# Side-chain preferences of a minibinder against a bacterial AB hydrolase-1 protein

The target was a bacterial AB hydrolase-1 domain-containing protein.

Target sequence: MANYVLVHGSYQGGWIWQPTAEKLRAAGHRVYAPTLDGCGERASQIRPGITIATQGKEVAGLMFYEDLSDVILVGTSTGGLVICKAAELARDRISRLVFVDALAPQPGERVDDIVVRDPNRPQVTTELTRGPSRDDLENRLFADMEPELRAWAVDRVTMHPIEATDAPGELDGFWSQSWPATVVRCSLSSNPSEAHQRRTADKLKAEWHIMEAGHYPMLTHPDELVGLL

Starting binder sequence: MRRGETLAEALARAEREVLARLAELDAADQSDATRRRRRFYQEGLAVIRDVQGQDPDTTFSSLSWEQRQLLALMFVSEPGDPGYR

A model of the two together, with the target as the first chain:
Amino acid sequence: MANYVLVHGSYQGGWIWQPTAEKLRAAGHRVYAPTLDGCGERASQIRPGITIATQGKEVAGLMFYEDLSDVILVGTSTGGLVICKAAELARDRISRLVFVDALAPQPGERVDDIVVRDPNRPQVTTELTRGPSRDDLENRLFADMEPELRAWAVDRVTMHPIEATDAPGELDGFWSQSWPATVVRCSLSSNPSEAHQRRTADKLKAEWHIMEAGHYPMLTHPDELVGLL
Amino acid sequence: MRRGETLAEALARAEREVLARLAELDAADQSDATRRRRRFYQEGLAVIRDVQGQDPDTTFSSLSWEQRQLLALMFVSEPGDPGYR
Repeated sequence: MANYVLVHGSYQGGWIWQPTAEKLRAAGHRVYAPTLDGCGERASQIRPGITIATQGKEVAGLMFYEDLSDVILVGTSTGGLVICKAAELARDRISRLVFVDALAPQPGERVDDIVVRDPNRPQVTTELTRGPSRDDLENRLFADMEPELRAWAVDRVTMHPIEATDAPGELDGFWSQSWPATVVRCSLSSNPSEAHQRRTADKLKAEWHIMEAGHYPMLTHPDELVGLL
Repeated sequence: MRRGETLAEALARAEREVLARLAELDAADQSDATRRRRRFYQEGLAVIRDVQGQDPDTTFSSLSWEQRQLLALMFVSEPGDPGYR
């Protein structure tokens, strides 16, 4: 039995992990898939000051209050930033990190330094949040999903706190240490790039695995993904 | 939205809550964070009122996806409501 903490990325919530978490639990594992502040079912909590640092503190806090040890800490997409921050705050509780098609910025890098944006698919914005247009969501982000799964996922998307993605990561504490890690590259995904993820794997001396999947393998390929977690 | 609540009921509740938050923000020190939060709720109030001006039989699922995304930010959840964590 292992202890898993599964951290979602932008426009998501704990719901993104549902089929993967179910399979891990059926295999006898203890699994947490928290919804980060301002995201998912917590979207109405949006306010200034929701950052990678505060979201990372939430994840570290989860591990503390649940008294978890030997945690396999998993992040997808921008959840990679959150697990880097949580790891530096809760190092003694973590056995391994897993980056699933995820970002891991170097100190001083912003998400915008890593991802490539399509200027023909502008984002929907408010003062405090950003999210995909419906067109972008259906025709790019979830385009590889079967129609029923796509509809299910579209219904659950929420806008993401701007401050959790726009500032440079303050991840000096993370990158000054060594971490047992796995990087799972999704070969049918364009963001983050293979080059970015290869850099993460090289700097961490991580296991490197490739899945023939789009950006959301936790929904589309949960059996294969579980085998790599 | 709360269990059993119509869209009209959810919008009325959200409007009351947003107006209360705007009143609190108007009384607070006018830091940059306060001004950004006020603008955010002003944006939300505009969406609420736009939907309230539609057909009274309008349901949440019949709204545009963008309207649903913006309204979801305004619907306060409580323990026991769908989607609360």

All structures and binding outcomes described here were predicted by computation, and none was measured in an assay.

## Helices 2 and 3 against the target's loops

The first mutant, L73M, was predicted to bind about as well as the starting design, which remained the running best. In helix 3 of the binder, Leu73 rested against Ala43 and Thr129 of the target. Methionine kept these contacts and also reached the target's Met159, but the longer, more flexible nonpolar chain brought no evident advantage.

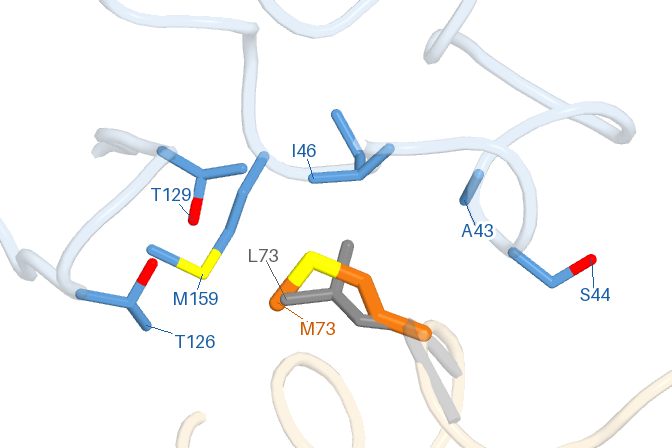
The L73M swap, with the old side chain in gray, the new one in orange, and target residues including Ala43, Thr129 and Met159 in blue. Only one of the repeated predictions is pictured each time, with dashes for its possible hydrogen bonds; the text counts only contacts that most of the models share.

Q69F, also in helix 3, was predicted to impair binding severely and was discarded. The binder's Gln69 had formed a hydrogen bond to the backbone of target Val157 and lain against Met159. With phenylalanine, the binder could not be placed reliably on the target. The ring cannot make that hydrogen bond and may also have been too bulky, and this mutant alone did not separate the two effects.

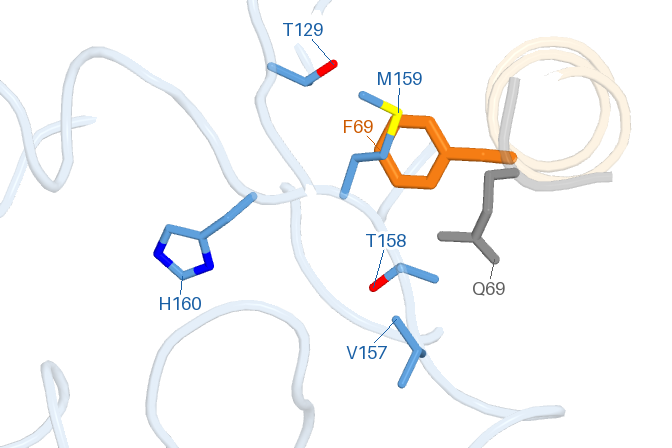
Q69F laid onto the earlier design's pose, near target Val157, Thr158 and Met159.

The calculation strongly disfavored A33W, in helix 2, so alanine was retained. Its methyl group had sat against the target's Pro48, whereas the tryptophan mutant had no dependable binding arrangement. Alanine lets a helix approach another surface closely, and there was probably too little room for an indole ring.

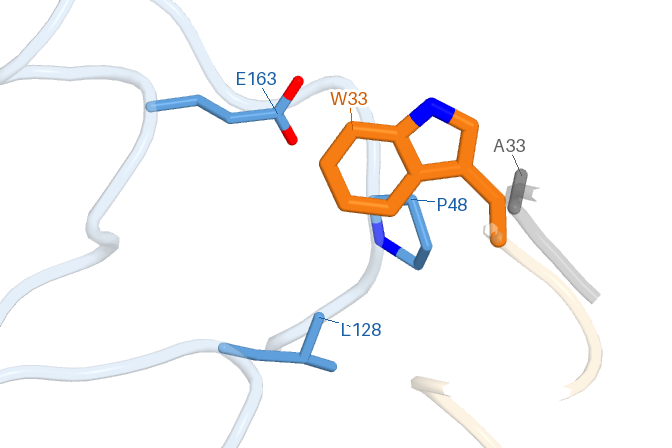
A33W with target Pro48, Leu128 and Glu163.

The R68P mutant was expected to be a much weaker binder and was set aside. The binder's Arg68 had lain near the target's Arg134, so removing its positive charge might have eased a repulsion, yet no credible complex emerged. Proline lacks the backbone amide hydrogen that a helix needs, and distortion of helix 3 plausibly outweighed any electrostatic relief.

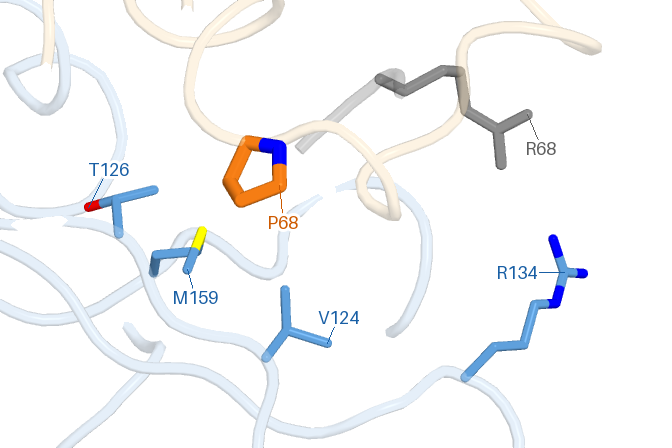
R68P superimposed on the earlier design's pose, with target Val124, Thr126, Arg134 and Met159.

L73Q was predicted to be harmless but no improvement, leaving the running best unchanged. Glutamine gave up leucine's contact with target Ala43, stayed against Thr129 and added a hydrogen bond to it. Taken with the methionine mutant, this suggested that binder position 73 accepted either polar or nonpolar side chains of moderate size.

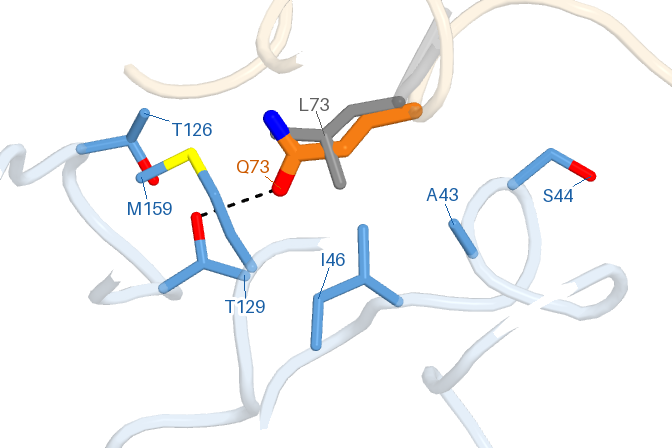
L73Q among target residues including Ala43, Ile46 and Thr129.

The E43T swap in helix 2 left predicted binding essentially unchanged and was not adopted. The binder's Glu43 had touched target Thr126 and hydrogen-bonded to the backbone of Glu127, while also lying near that residue's negative charge. The shorter threonine made no persistent contact. The loss of favorable interactions may have been balanced by the loss of repulsion.

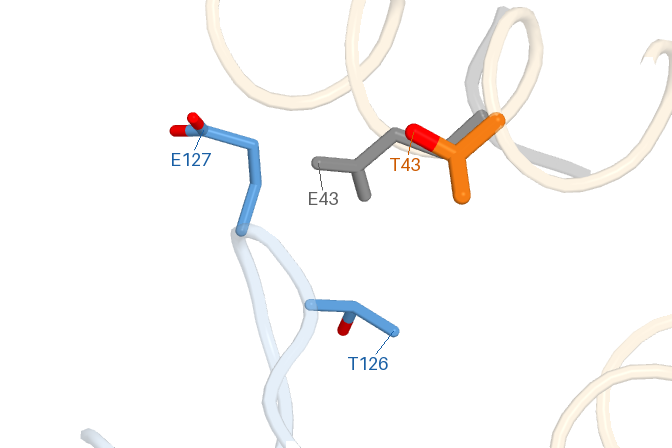
E43T beside target Thr126 and Glu127.

A72R, in helix 3, was predicted to improve binding, and this mutant became the running best. The binder's Ala72 had only grazed target Ala43 and Ser44, and arginine instead brushed Asp155 and Val157. Elsewhere, binder Glu66 gained a hydrogen bond to the backbone of target Arg134, and binder Leu73 lost contact with target Thr129. A positive charge near Asp155 may have helped, although such light contacts did not fully explain the gain.

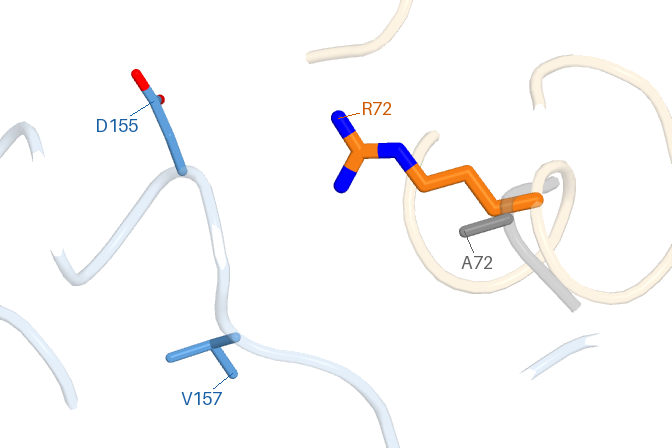
A72R with target Asp155 and Val157.

## Charged and nonpolar patches of the binding face

R36H, made on the design carrying Arg72, was predicted to bind worse and was dropped. In helix 2, the binder's Arg36 had lain along target Glu127 and Leu128 and formed salt bridges with Glu127 and Glu163. Histidine touched and hydrogen-bonded to Glu127 but lost the rest. Being shorter and mostly uncharged at neutral pH, it was probably a poorer partner for this acidic patch.

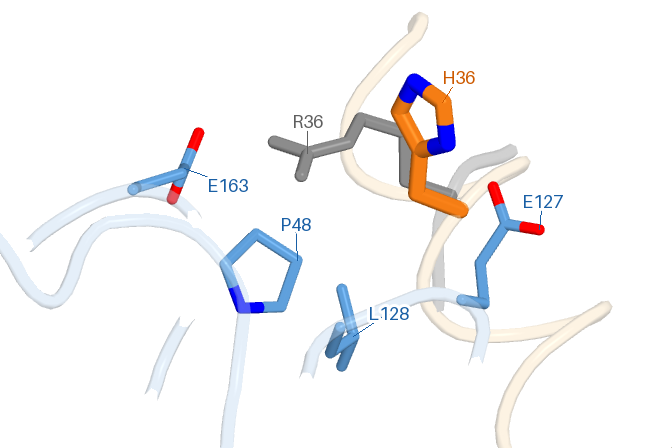
R36H with target Pro48, Glu127, Leu128 and Glu163.

W65K was predicted to be very harmful, and tryptophan stayed. From helix 3, the binder's Trp65 had nestled among target Ser133, Arg134, Leu137, Val154 and Val157, but the lysine mutant yielded no trustworthy placement. A slender, charged chain would be unlikely to cover this partly hydrophobic surface as the broad indole did, and it would bring a positive charge close to Arg134.

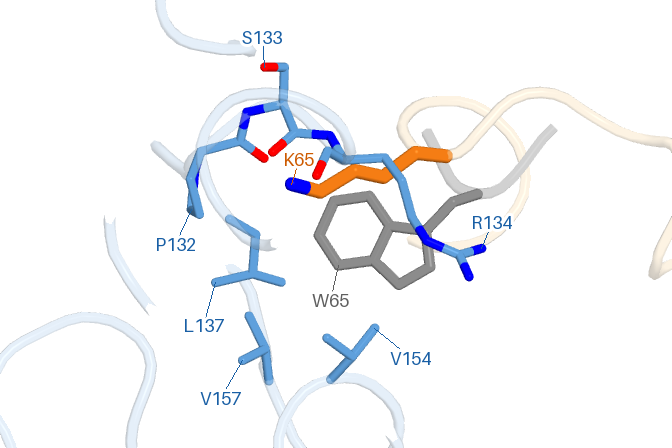
W65K laid onto the earlier design's pose, with target residues including Arg134, Leu137, Val154 and Val157.

The calculation favored R37L, which joined A72R in the running best. In helix 2, the binder's Arg37 had contacted target Pro48, and leucine lay against both Pro48 and Arg47. A compact hydrophobic side chain may have better suited the proline ring and the aliphatic part of Arg47, while also removing a positive charge from the vicinity of that arginine.

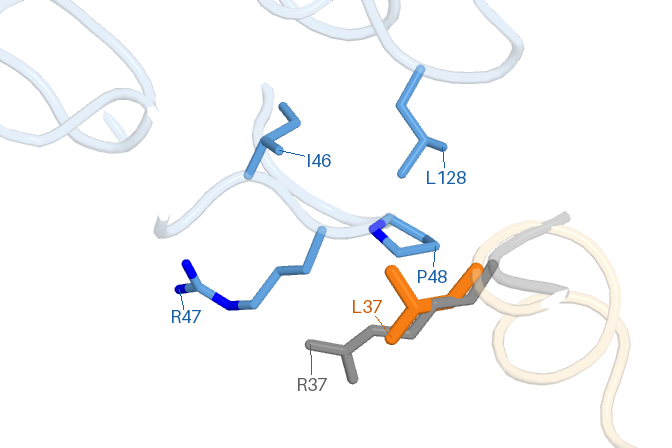
R37L next to target Ile46, Arg47, Pro48 and Leu128.

## Helix 3 and the C-terminal loop

Q69V was predicted to be neutral relative to the new running best and was not carried forward. Valine kept the contact with target Met159 but lost the hydrogen bond to Val157. Meanwhile, binder Arg68 gained a salt bridge with target Asp155, binder Leu73 met target Ile46 and Thr129, and binder Pro79 left target Glu41. The hydrogen bond thus appeared dispensable, or at least replaceable, which made bulk the likelier problem with phenylalanine.

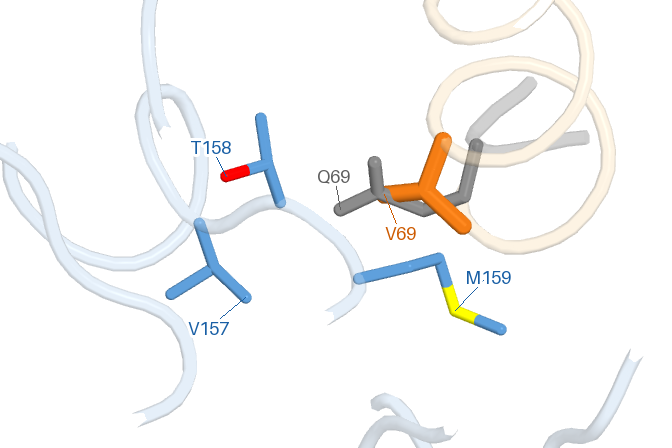
Q69V beside target Val157, Thr158 and Met159.

The F75L mutant, altered in the loop after helix 3, was expected to be a weaker binder, so Phe75 was kept. The ring had rested on target Ser44, which leucine scarcely reached. Binder Leu73 exchanged target Met159 for Ile46 and Thr129, and binder Pro79 lost target Glu41. Since similar shifts had accompanied the neutral Q69V, the reduced coverage of Ser44 was the more plausible cause.

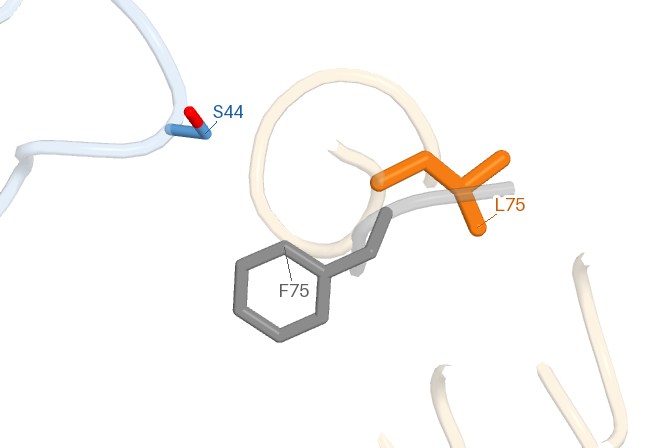
F75L with target Ser44.

At the binder's C-terminus, R85V was predicted to make little difference to binding, and the running best stood. Arg85 had formed a salt bridge with target Asp155, whereas valine found no lasting partner. An ion pair at a mobile chain end competes with water and often contributes little, which may explain the tolerance.

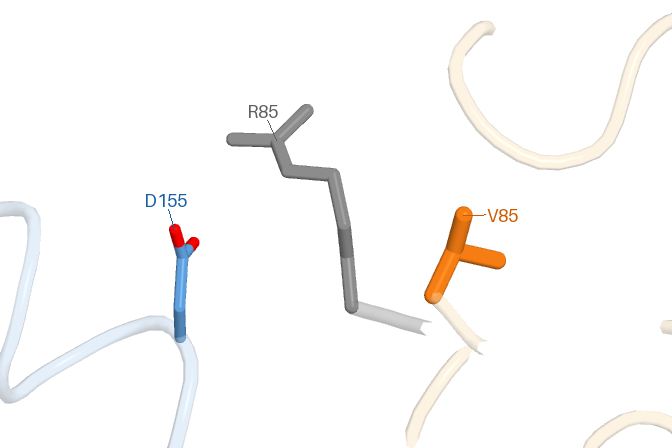
R85V with target Asp155.

## Helix 2 around the target's Leu128

R36I was predicted to impair binding and was rejected. Isoleucine preserved the contact with target Leu128, but lost arginine's contact with Glu127 and its salt bridge with Glu163. Histidine and isoleucine had each kept a different part of the footprint of binder Arg36, and neither sufficed. Both lacked the bridge to Glu163, pointing to a need for length and positive charge together.

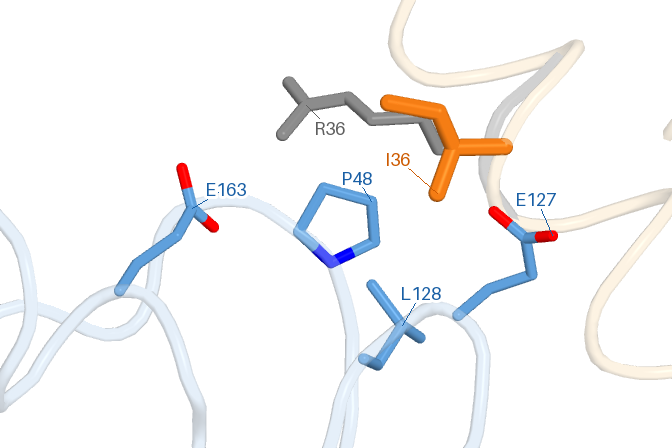
R36I near target Pro48, Glu127, Leu128 and Glu163.

The F40H mutant was expected to bind about as well as the running best and did not replace it. The binder's Phe40 had lain against target Ile46, Thr126 and Leu128, and histidine traded Thr126 for Glu127. Binder Glu43 also lost its contact with Thr126, binder Glu66 lost its hydrogen bond to target Arg134, and binder Leu73 shifted from target Met159 to Thr129. A flat ring against Ile46 and Leu128 may have been enough, even a smaller and more polar one.

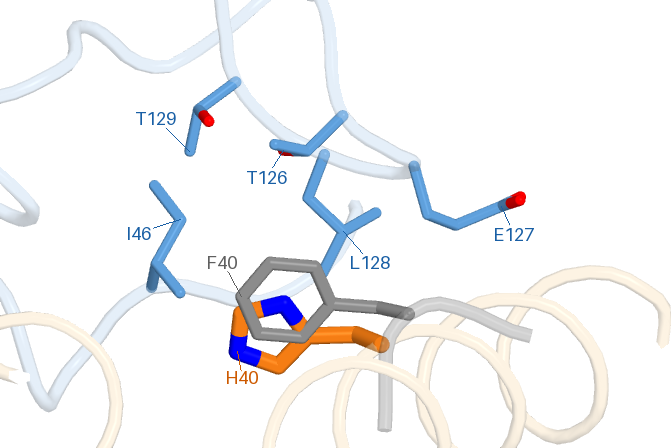
F40H among target residues including Ile46, Thr126, Glu127 and Leu128.

## Helix 3 and the loop before it

L70I was predicted to be helpful and was added to the running best alongside A72R and R37L. The binder's Leu70 had only skimmed target Thr126 and Met159, whereas isoleucine settled against Thr126, perhaps because branching nearer the backbone fitted that surface better. Binder Trp65 also gained a hydrogen bond to the backbone of target Pro132, while binder Glu66 lost its bond to target Arg134. Binder Leu73 moved from target Met159 to Ile46 and Thr129, but it had done the same in the disfavored F75L, so that shift alone was unlikely to explain the gain.

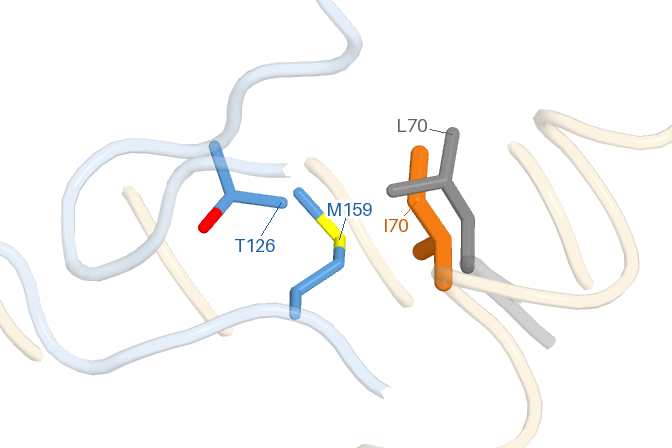
L70I with target Thr126 and Met159.

The calculation neither favored nor disfavored S61R, in the loop before helix 3, and serine was retained. The binder's Ser61 had no stable contact with the target, while arginine formed a salt bridge with target Asp155. As at binder position 85, an ion pair from a loop to this aspartate seemed to count for little.

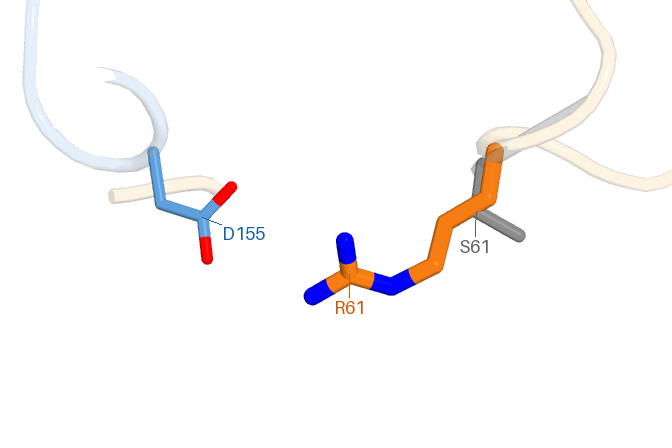
S61R with target Asp155.

## The interface as a whole

The best design overall carried R37L, L70I and A72R. It was predicted to bind far better than the starting design, and its interface was modelled with confidence.

Final binder sequence: MRRGETLAEALARAEREVLARLAELDAADQSDATRRLRRFYQEGLAVIRDVQGQDPDTTFSSLSWEQRQILRLMFVSEPGDPGYR

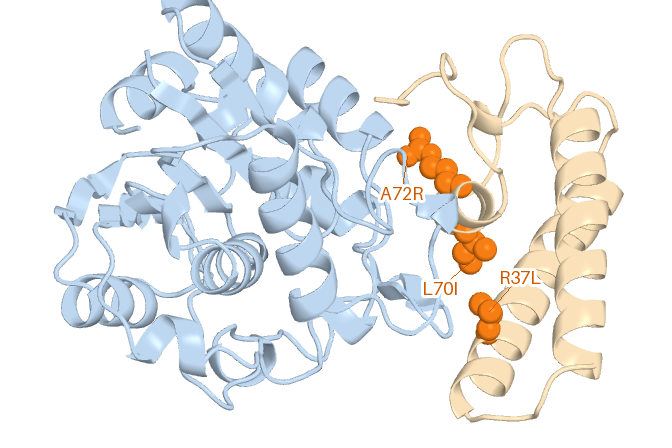
The whole final complex, with the target in pale blue, the binder in pale orange, and the side chains that differ from the start as orange spheres.

On binder helix 2, the predictions favored a small residue at position 33 and leucine over arginine at 37, both against target Pro48. They favored arginine at 36, which bridged target Glu127 and Glu163 in the final model. The binder's Arg39 also paired with Glu127 but was never varied. At position 40, either ring tested served against target Ile46 and Leu128.

On binder helix 3, the predictions favored tryptophan at 65 for the patch around target Leu137, Val154 and Val157, and isoleucine at 70 against target Thr126. They also favored arginine at 72, which in the final model hydrogen-bonded to the backbone of target Asp155 and Val157. Binder position 69 accepted glutamine or valine, and 73 accepted leucine, methionine or glutamine. Just beyond the helix, phenylalanine was preferred to leucine at 75, against target Ser44.

The changes to avoid, according to the calculations, were large aromatic rings at binder positions 33 and 69, proline within helix 3, lysine in place of Trp65, and shorter, uncharged replacements for Arg36. Salt bridges from the binder's loops to target Asp155 made little predicted difference. Overall, the predictions favored intact helices bearing closely fitted nonpolar side chains, with a long, positively charged residue reaching the target's Glu127 and Glu163.